Substitutions in a nanobody against a universal stress protein

The starting design is a 115-residue nanobody (VHH), modelled against a universal stress protein from a Planctomycetota bacterium. All structures and outcomes here are computed rather than measured, with each substitution's effect deduced from how a structure-predicting model rates the interface.

Target: MFSRILVPVDFSPKNERAIATAREMARGKPKGRVTLLHVIEPVEGEWDKELEGFYEKLESRAANEMTRLMESLGDGDFKAESVIVVGNRLKEIVQRAGDHDLVILSSHPIALDDPQRGGLTVSYRAAILAPCPVLLVK

Starting nanobody: EVQLVESGGGLVQTGDSLRLSCAASGSTSGIYDSAWFRQAPGKQRELVARVDFNDKPSYADFAKVRFTISRDTAKQTVYLQMSSLRPEDTAVYYCAVRRSARPYWGQGTQVTVSS

A model of the two together, with the target as the first chain:
């Protein structure tokens, strides 16, 4: 159970616990798969070719960060892979969840004394919309 | 590598409607931005309509009332519904998408609107 695990990452320190959890769940499962996903969201605006170099640099930096996270994920008899895409973060997570049996998300606690947090994070919205089980790691 | 194939163009009369289709194939995962452009003879290519990464449509001023863009991600297809066509809409219509930082373009489909 839970053999195809998706872990969205933003390269912040909170990803460390999500990755560690994915590693532990996949440990000892030779047919297991852990996919780290990073989504670069485009800047809103007109169709503008001048930003191509900018996004190429963002993709290159994301690839370097992903290499470090892939090393920390390690080799535990499961397949490890990574995906970097440009697009809508929520849509990419929800769509790819359809091909996985677990999504592990980094999460922030919602402060009970801050009602302005009603604009839910991508983590909470993905948990509601994903077509597979979701584990929120705090 | 993304390949785009436009269809639905042709010769029509003023006032007619047409629906253009743009089917994407190849490595279509990660397409996040889709648009229709047009180019009339002797003119520069101009944006007609766009659907951005948030699925928000936007239009050139000449298209706001008469044209509708939509996107079907399950079919990897982008549509342009054109109504109340006029002779000045005569142009080659091109589909474009962005995947990663790179734009991809179709070969175009001719729309000719006769008086």
């Amino acid at each position: 159970m839970f053999s195809r695990i998706l872990v969205p990452v933003d390269f912040s320190p909170k990803n460390e616990r999500a990755i560690a959890t994915a590693r532990e769940m996949a440990r000892g499962k030779p047919k297991g798969r852990v996919t780290l996903l990073h989504v670069i969201e485009p800047v809103e605006g007109e169709w503008d070719k001048e930003l191509e170099g900018f996004y190429e640099k963002l993709e290159s930096r994301a690839a370097n960060e992903m290499t470090r996270l892939m090393e920390s994920l390690g080799d535990g008899d499961f397949k490890a892979e990574s995906v970097i895409v440009v697009g809508n973060r929520l849509k990419e997570i929800v769509q790819r969840a359809g091909d996985h049996d677990l999504v592990i998300l980094s999460s922030h606690p919602i402060a009970l004394d801050d009602p302005q947090r009603g604009g839910l994070t991508v983590s909470y919205r993905a948990a509601i919309l994903a077509p597979c089980p979701v584990l929120l790691v705090k | 590598e993304v390949q785009l194939v436009e269809s639905g163009g042709g010769l029509v009369q003023t006032g007619d409607s047409l629906r253009l289709s743009c089917a994407a194939s190849g490595s279509t995962s990660g397409i996040y931005d889709s648009a229709w452009f047009r180019q009339a003879p002797g003119k520069q290519r101009e944006l007609v309509a766009r659907v951005d990464f948030n699925d928000k449509p936007s239009y050139a001023d000449f298209a706001k009332v008469r044209f509708t863009i939509s996107r079907d991600t399950a079919k990897q297809t982008v549509y342009l519904q054109m109504s109340s066509l006029r002779p000045e809409d005569t142009a080659v219509y091109y589909c474009a998408v962005r995947r990663s930082a790179r734009p991809y373009w179709g070969q175009g489909t001719q729309v000719t609107v006769s008086s």

Residues are numbered sequentially along each chain, not by an antibody scheme. The nanobody gathers Asp33, Ala35, Phe37, Arg50, Ala96 and Arg98 around Trp47, in a target loop. In CDR1, Tyr32 rests on the target's Pro42, Val86 and Gly87. In CDR2, Phe53 lies against the target's Pro42, Glu44 and Asn88, Asn54 hydrogen-bonds to Asn88, and Asp55 forms a salt bridge with Lys91. CDR3 reaches a target helix, where the binder's Ser100 hydrogen-bonds to Glu59 and its Ala101 touches Tyr55. Each mutant is made from, and compared with, the best design so far, called the parent.

1. What does F53L do in CDR2? It is predicted to diminish binding sharply. The binder's Phe53 lies against the target's Pro42, Glu44 and Asn88, whereas the leucine mutant cannot be placed reliably on the target. Leucine is hydrophobic too, so the likely shortfall is the broad, flat ring, which suits packing against proline and loop backbone.

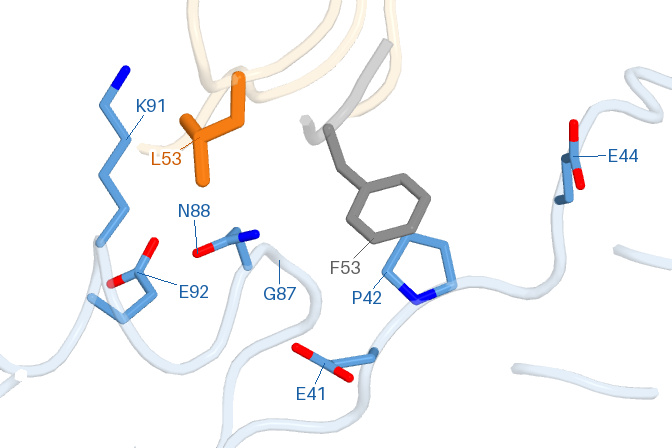
F53L beside the target's Pro42, Glu44 and Asn88, with the old side chain gray, the new one orange and target residues blue. In every panel, a dashed line is a polar contact in that particular model; the text follows the consensus of the predictions, so the two can differ.

2. How does P103A, in CDR3, fare? It is predicted to boost binding, and the mutant becomes the parent. The binder's Pro103 only grazes the target's Trp47 and Glu52, while Ala103 hydrogen-bonds to Glu52 through its backbone. The binder's Ala101 also gains contact with the target's Glu56. Proline has no backbone NH, so replacing it plausibly frees a donor and lets the loop settle against the acidic helix.

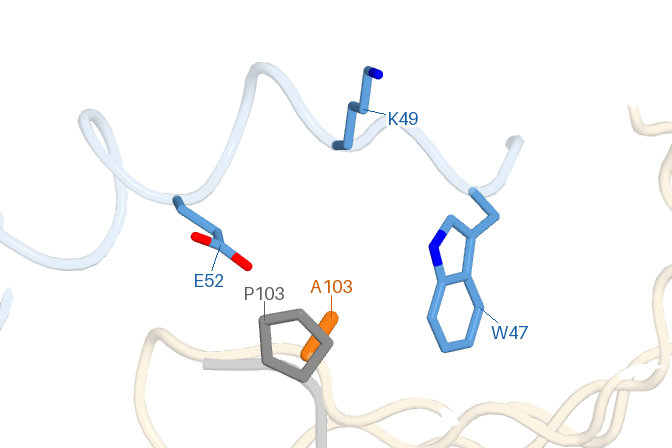
P103A with the target's Trp47, Lys49 and Glu52.

3. What follows from Y32H in CDR1? The result is a large predicted loss. Histidine meets the same target residues as tyrosine, Pro42, Val86 and Gly87, while the binder's Arg98 shifts its hydrogen bond from the backbone of the target's Asp48 to that of Trp47. These contacts hardly explain the drop, though a smaller, more polar ring may cover this nonpolar patch less well.

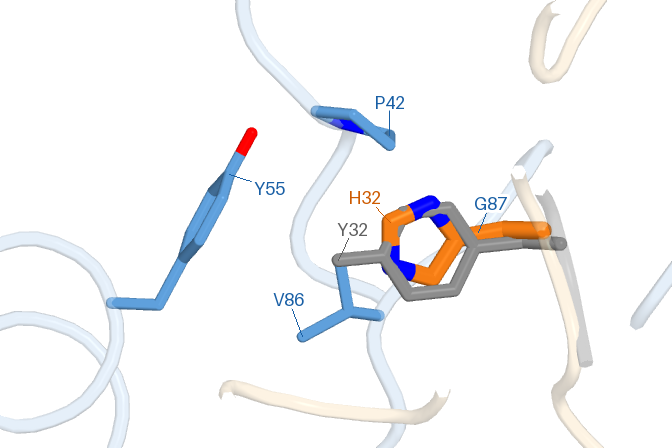
Y32H among the target's Pro42, Tyr55, Val86 and Gly87.

4. Back in CDR3, what is the effect of A103N? Binding is predicted to diminish. Asparagine keeps the backbone bond to the target's Glu52, adds a side-chain bond to it and touches Trp47, yet these additions bring no benefit. Elsewhere, the binder's Asp52 comes near the target's like-charged Glu44. That repulsion, or the cost of stripping water from an amide, may outweigh the new contacts.

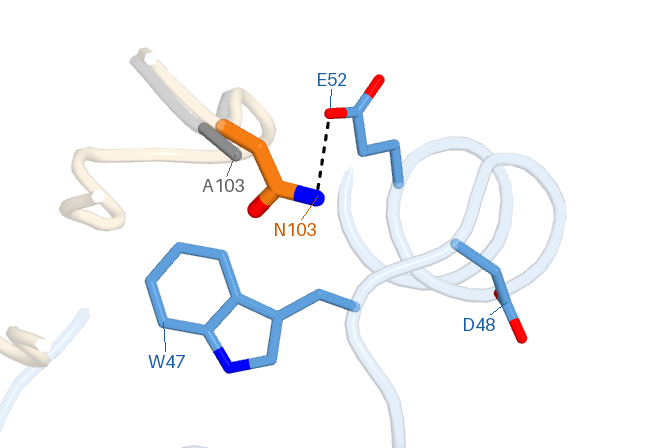
A103N with the target's Trp47, Asp48 and Glu52.

5. What happens with D33N in CDR1? A steep loss of binding is predicted. The binder's Asp33 sits against the target's Trp47, but with asparagine no dependable pose emerges. The side chains are nearly identical in shape, which suggests that the negative charge or its hydrogen-bonding pattern matters, although Asp33 has no salt bridge to the target.

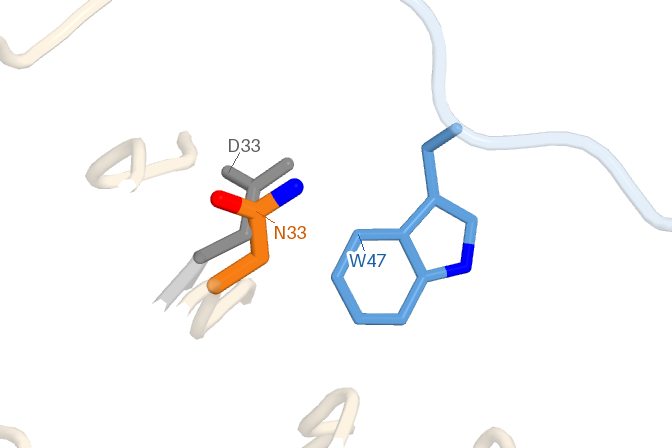
D33N beside the target's Trp47.

6. How does A35S compare with the parent? It gives a predicted loss. The binder's Ala35 fits against the target's Trp47, whereas serine only brushes it, and the binder's Arg98 loses its bond to the backbone of the target's Asp48. A methyl group probably suits the tryptophan ring better than a hydroxyl, which needs a polar partner.

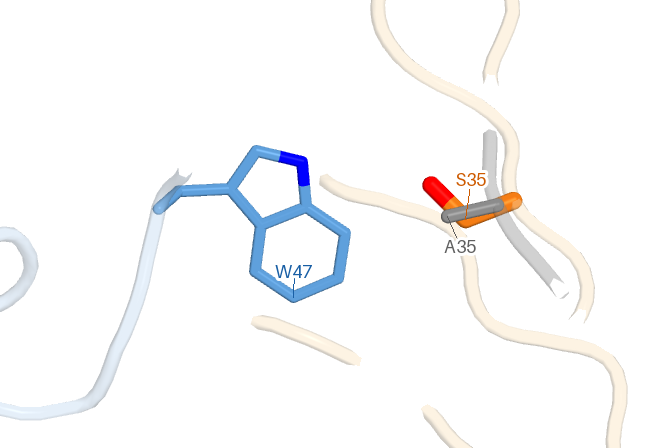
A35S beside the target's Trp47.

7. What does S100G do in CDR3? This brings a predicted gain and is carried forward alongside P103A. The hydrogen bond from the binder's Ser100 to the target's Glu59 disappears, and glycine makes only glancing contact with Glu59 and Val86. However, the binder's Ala101 now bonds to Glu59 through its backbone. Glycine's small size and flexibility may let the loop present its main chain to the helix.

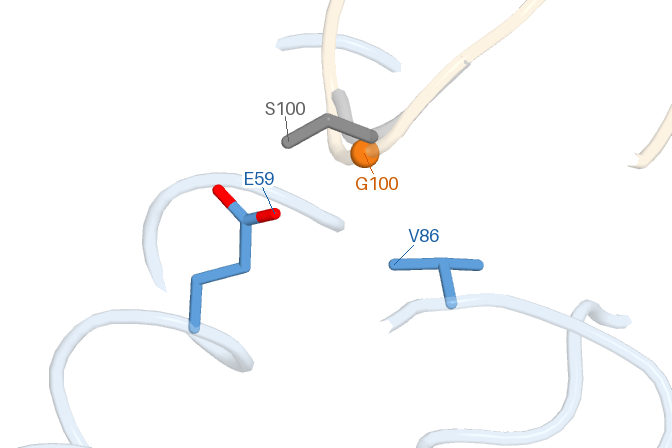
S100G with the target's Glu59 and Val86.

8. Returning to CDR1, how does D33I perform? It is predicted to diminish binding greatly. Isoleucine contacts the target's Trp47 just as aspartate does, so the contacts leave the result unexplained. A hydrophobic group might seem a natural neighbour for tryptophan, but like asparagine it lacks the carboxylate.

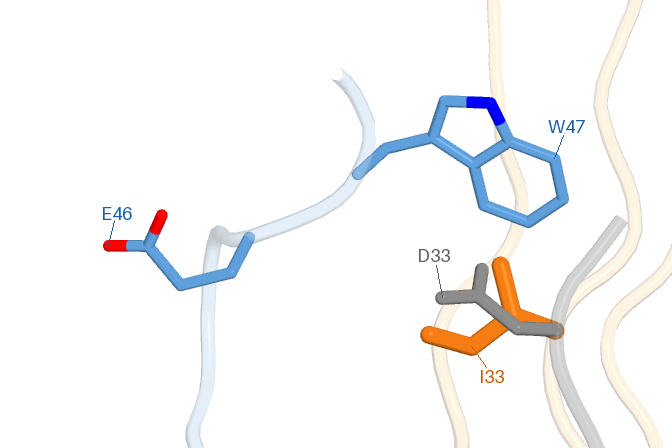
D33I near the target's Glu46 and Trp47.

9. And what of D33L? Here too the predicted loss is large. Leucine stays against the target's Trp47, but the binder's Phe53 loses contact with the target's Glu44, and the binder's Asp52 approaches that same acid. Amide and hydrocarbon replacements alike point to a need for aspartate, perhaps to organize nearby binder arginines, though that role is conjecture.

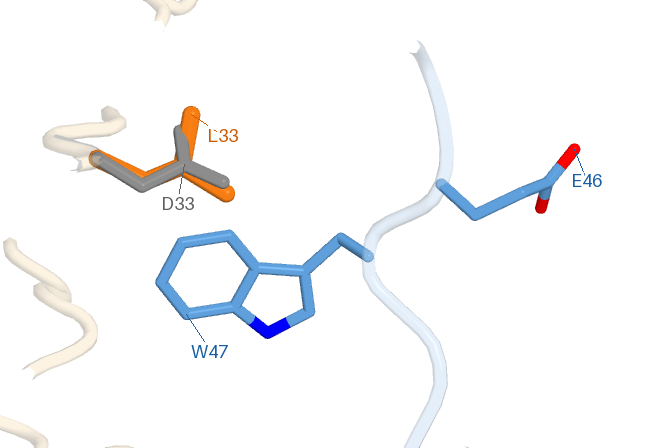
D33L near the target's Glu46 and Trp47.

10. What comes of A101N in CDR3? Predicted binding falls markedly. The binder's Ala101 nestles against the target's Tyr55 and Glu56 and bonds through its backbone to Glu59, while asparagine retains only the Glu56 contact. The larger, polar side chain seems to spoil the loop's close fit against the helix.

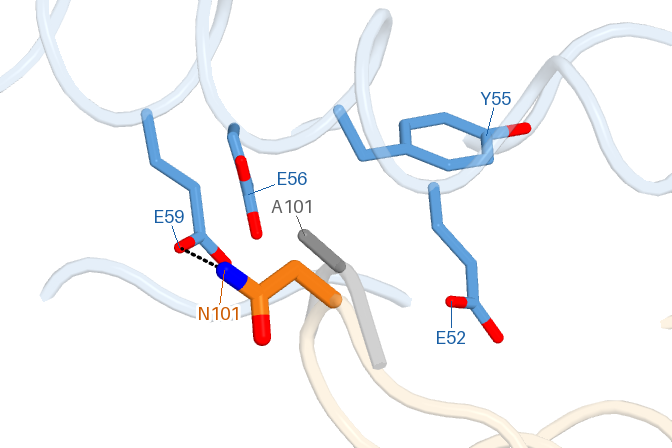
A101N facing the target's Glu52, Tyr55, Glu56 and Glu59.

11. What is the effect of F53W in CDR2? It is predicted to boost binding, and joins P103A/S100G in the parent. Tryptophan keeps contact with the target's Pro42 and Glu44, extends to Val43, and exchanges packing on Asn88 for a backbone hydrogen bond. The binder's Arg50 trades its bond to the backbone of the target's Gly45 for a salt bridge with Glu44. The gain comes even though the binder's Asp52 nears Glu44 and its Arg98 releases the target's Asp48. Taken with leucine, this suggests that the loop rewards a broad aromatic surface.

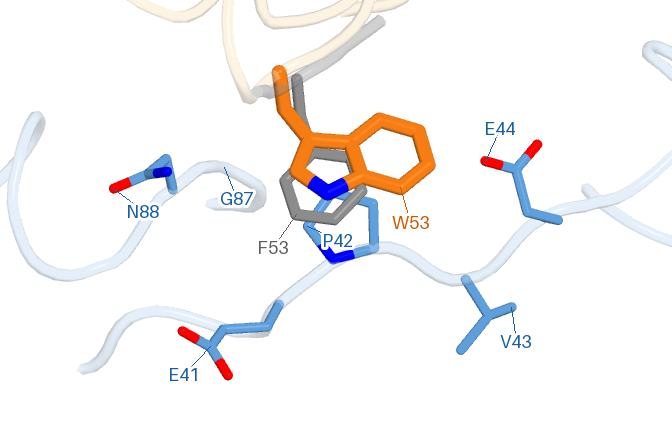
F53W with the target's Pro42, Val43, Glu44 and Asn88.

12. How does R98F fare in CDR3? It produces a heavy predicted loss. The binder's Arg98 lies against the target's Trp47, and the phenylalanine mutant has no trustworthy pose to compare. Arginine can lay its positive guanidinium group over an aromatic ring and also complements an acidic surface. Phenylalanine offers neither that charge nor hydrogen-bond donors, which may be why it falls short.

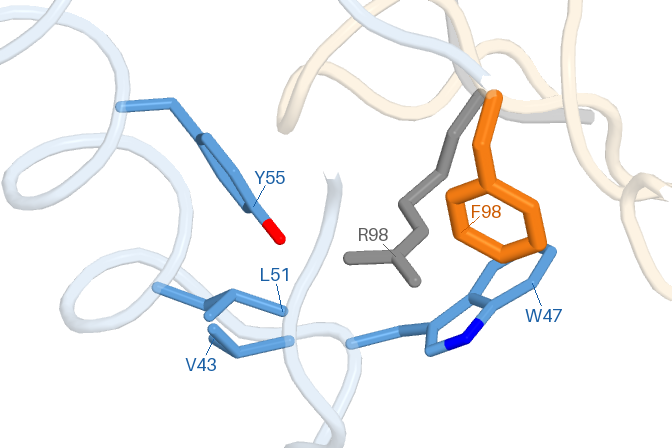
R98F, laid onto the parent's pose, with the target's Val43, Trp47, Leu51 and Tyr55.

13. What does D52N do in CDR2? Predicted binding is essentially unchanged, and the parent is kept. The binder's Asp52 sits near the target's Glu44, and asparagine removes the like-charge pairing while scarcely touching that residue. The repulsion apparently costs little in this parent, perhaps because the binder's Arg50 already offsets the glutamate's charge.

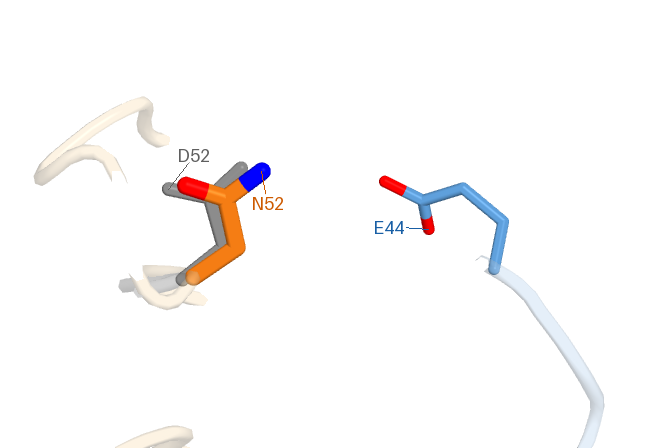
D52N near the target's Glu44.

14. What follows from S29A in CDR1? Binding is predicted to diminish substantially. Neither serine nor alanine has a lasting contact with the target, so the effect appears indirect. The binder's Arg50 gives up the salt bridge with the target's Glu44 and returns to the Gly45 backbone, while the binder's Trp53 still touches the target's Asn88 but loses its backbone bond. The serine hydroxyl may help shape CDR1 and thereby position neighbouring CDR2.

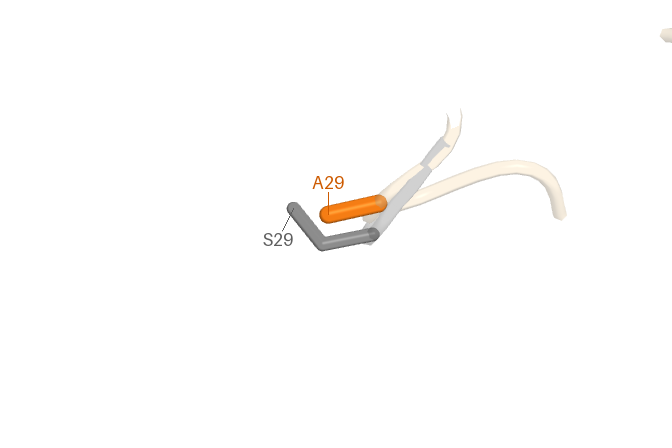
S29A, with no target residue close enough to be drawn.

15. How does A35N compare with the parent? It shows a large predicted loss. Asparagine still touches the target's Trp47, as the binder's Ala103 now does, and the binder's Arg98 regains its bond to the target's Asp48 backbone. However, the binder's Arg50 again swaps the Glu44 salt bridge for the Gly45 backbone. Together with serine, this implies that a polar group is unwelcome here, and extra bulk may compound the problem.

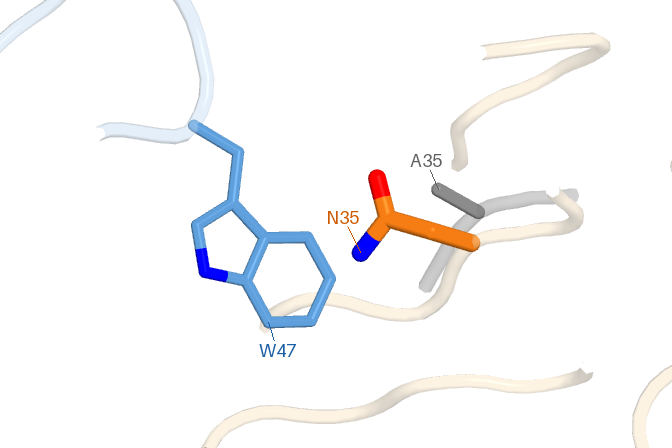
A35N beside the target's Trp47.

16. What happens with A101R in CDR3? The outcome is a predicted loss. Arginine keeps contact with the target's Tyr55 and Glu56, reaches Glu52 and forms a salt bridge with Glu59. But the backbone bond to Glu59 is gone, as is the one from the binder's Ala103 to the target's Glu52. As with asparagine, a larger side chain seems to disturb the loop's fit, and matching the helix's charge does not fully compensate.

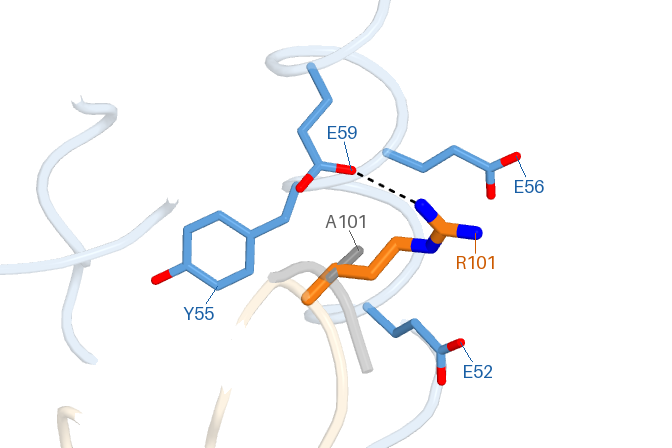
A101R facing the target's Glu52, Tyr55, Glu56 and Glu59.

The best design overall carries F53W/S100G/P103A. It has a confidently modelled interface and is predicted to bind far better than the start.

Final nanobody: EVQLVESGGGLVQTGDSLRLSCAASGSTSGIYDSAWFRQAPGKQRELVARVDWNDKPSYADFAKVRFTISRDTAKQTVYLQMSSLRPEDTAVYYCAVRRGARAYWGQGTQVTVSS

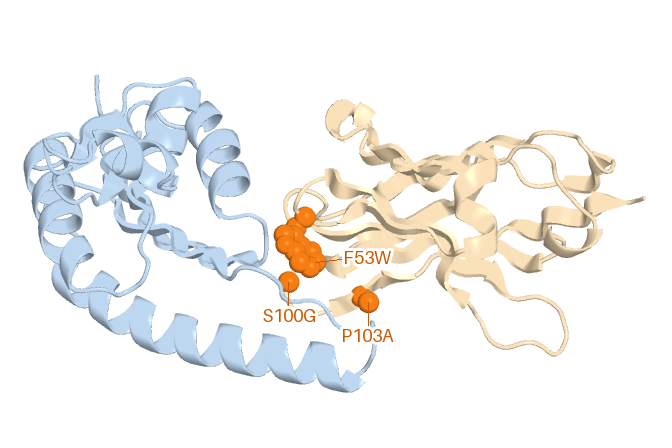
The whole final complex, with the target pale blue, the binder pale orange and the side chains that differ from the start as orange spheres.

The predictions favor a binder that surrounds the target's Trp47 with Asp33, a small nonpolar Ala35 and Arg98, supported by the untested Phe37 and Ala96. They favor large aromatics around the target's Pro42, with binder Tyr32 toward Val86 and Gly87, and binder Trp53 toward Val43 and Glu44. Salt bridges from binder Arg50 to target Glu44 and from binder Asp55 to target Lys91 accompany this fit, though neither position was varied. Along the helix bearing the target's Glu52, Tyr55, Glu56 and Glu59, they favor small residues that leave the bonding to the backbone: Gly100, Ala101 and Ala103. They weigh against neutralizing binder position 33, putting polar groups at 35, shrinking the aromatics at 32 and 53, placing phenylalanine at 98, going larger than alanine at 101 or 103, and removing the hydroxyl of Ser29, despite its lack of steady contact with the target.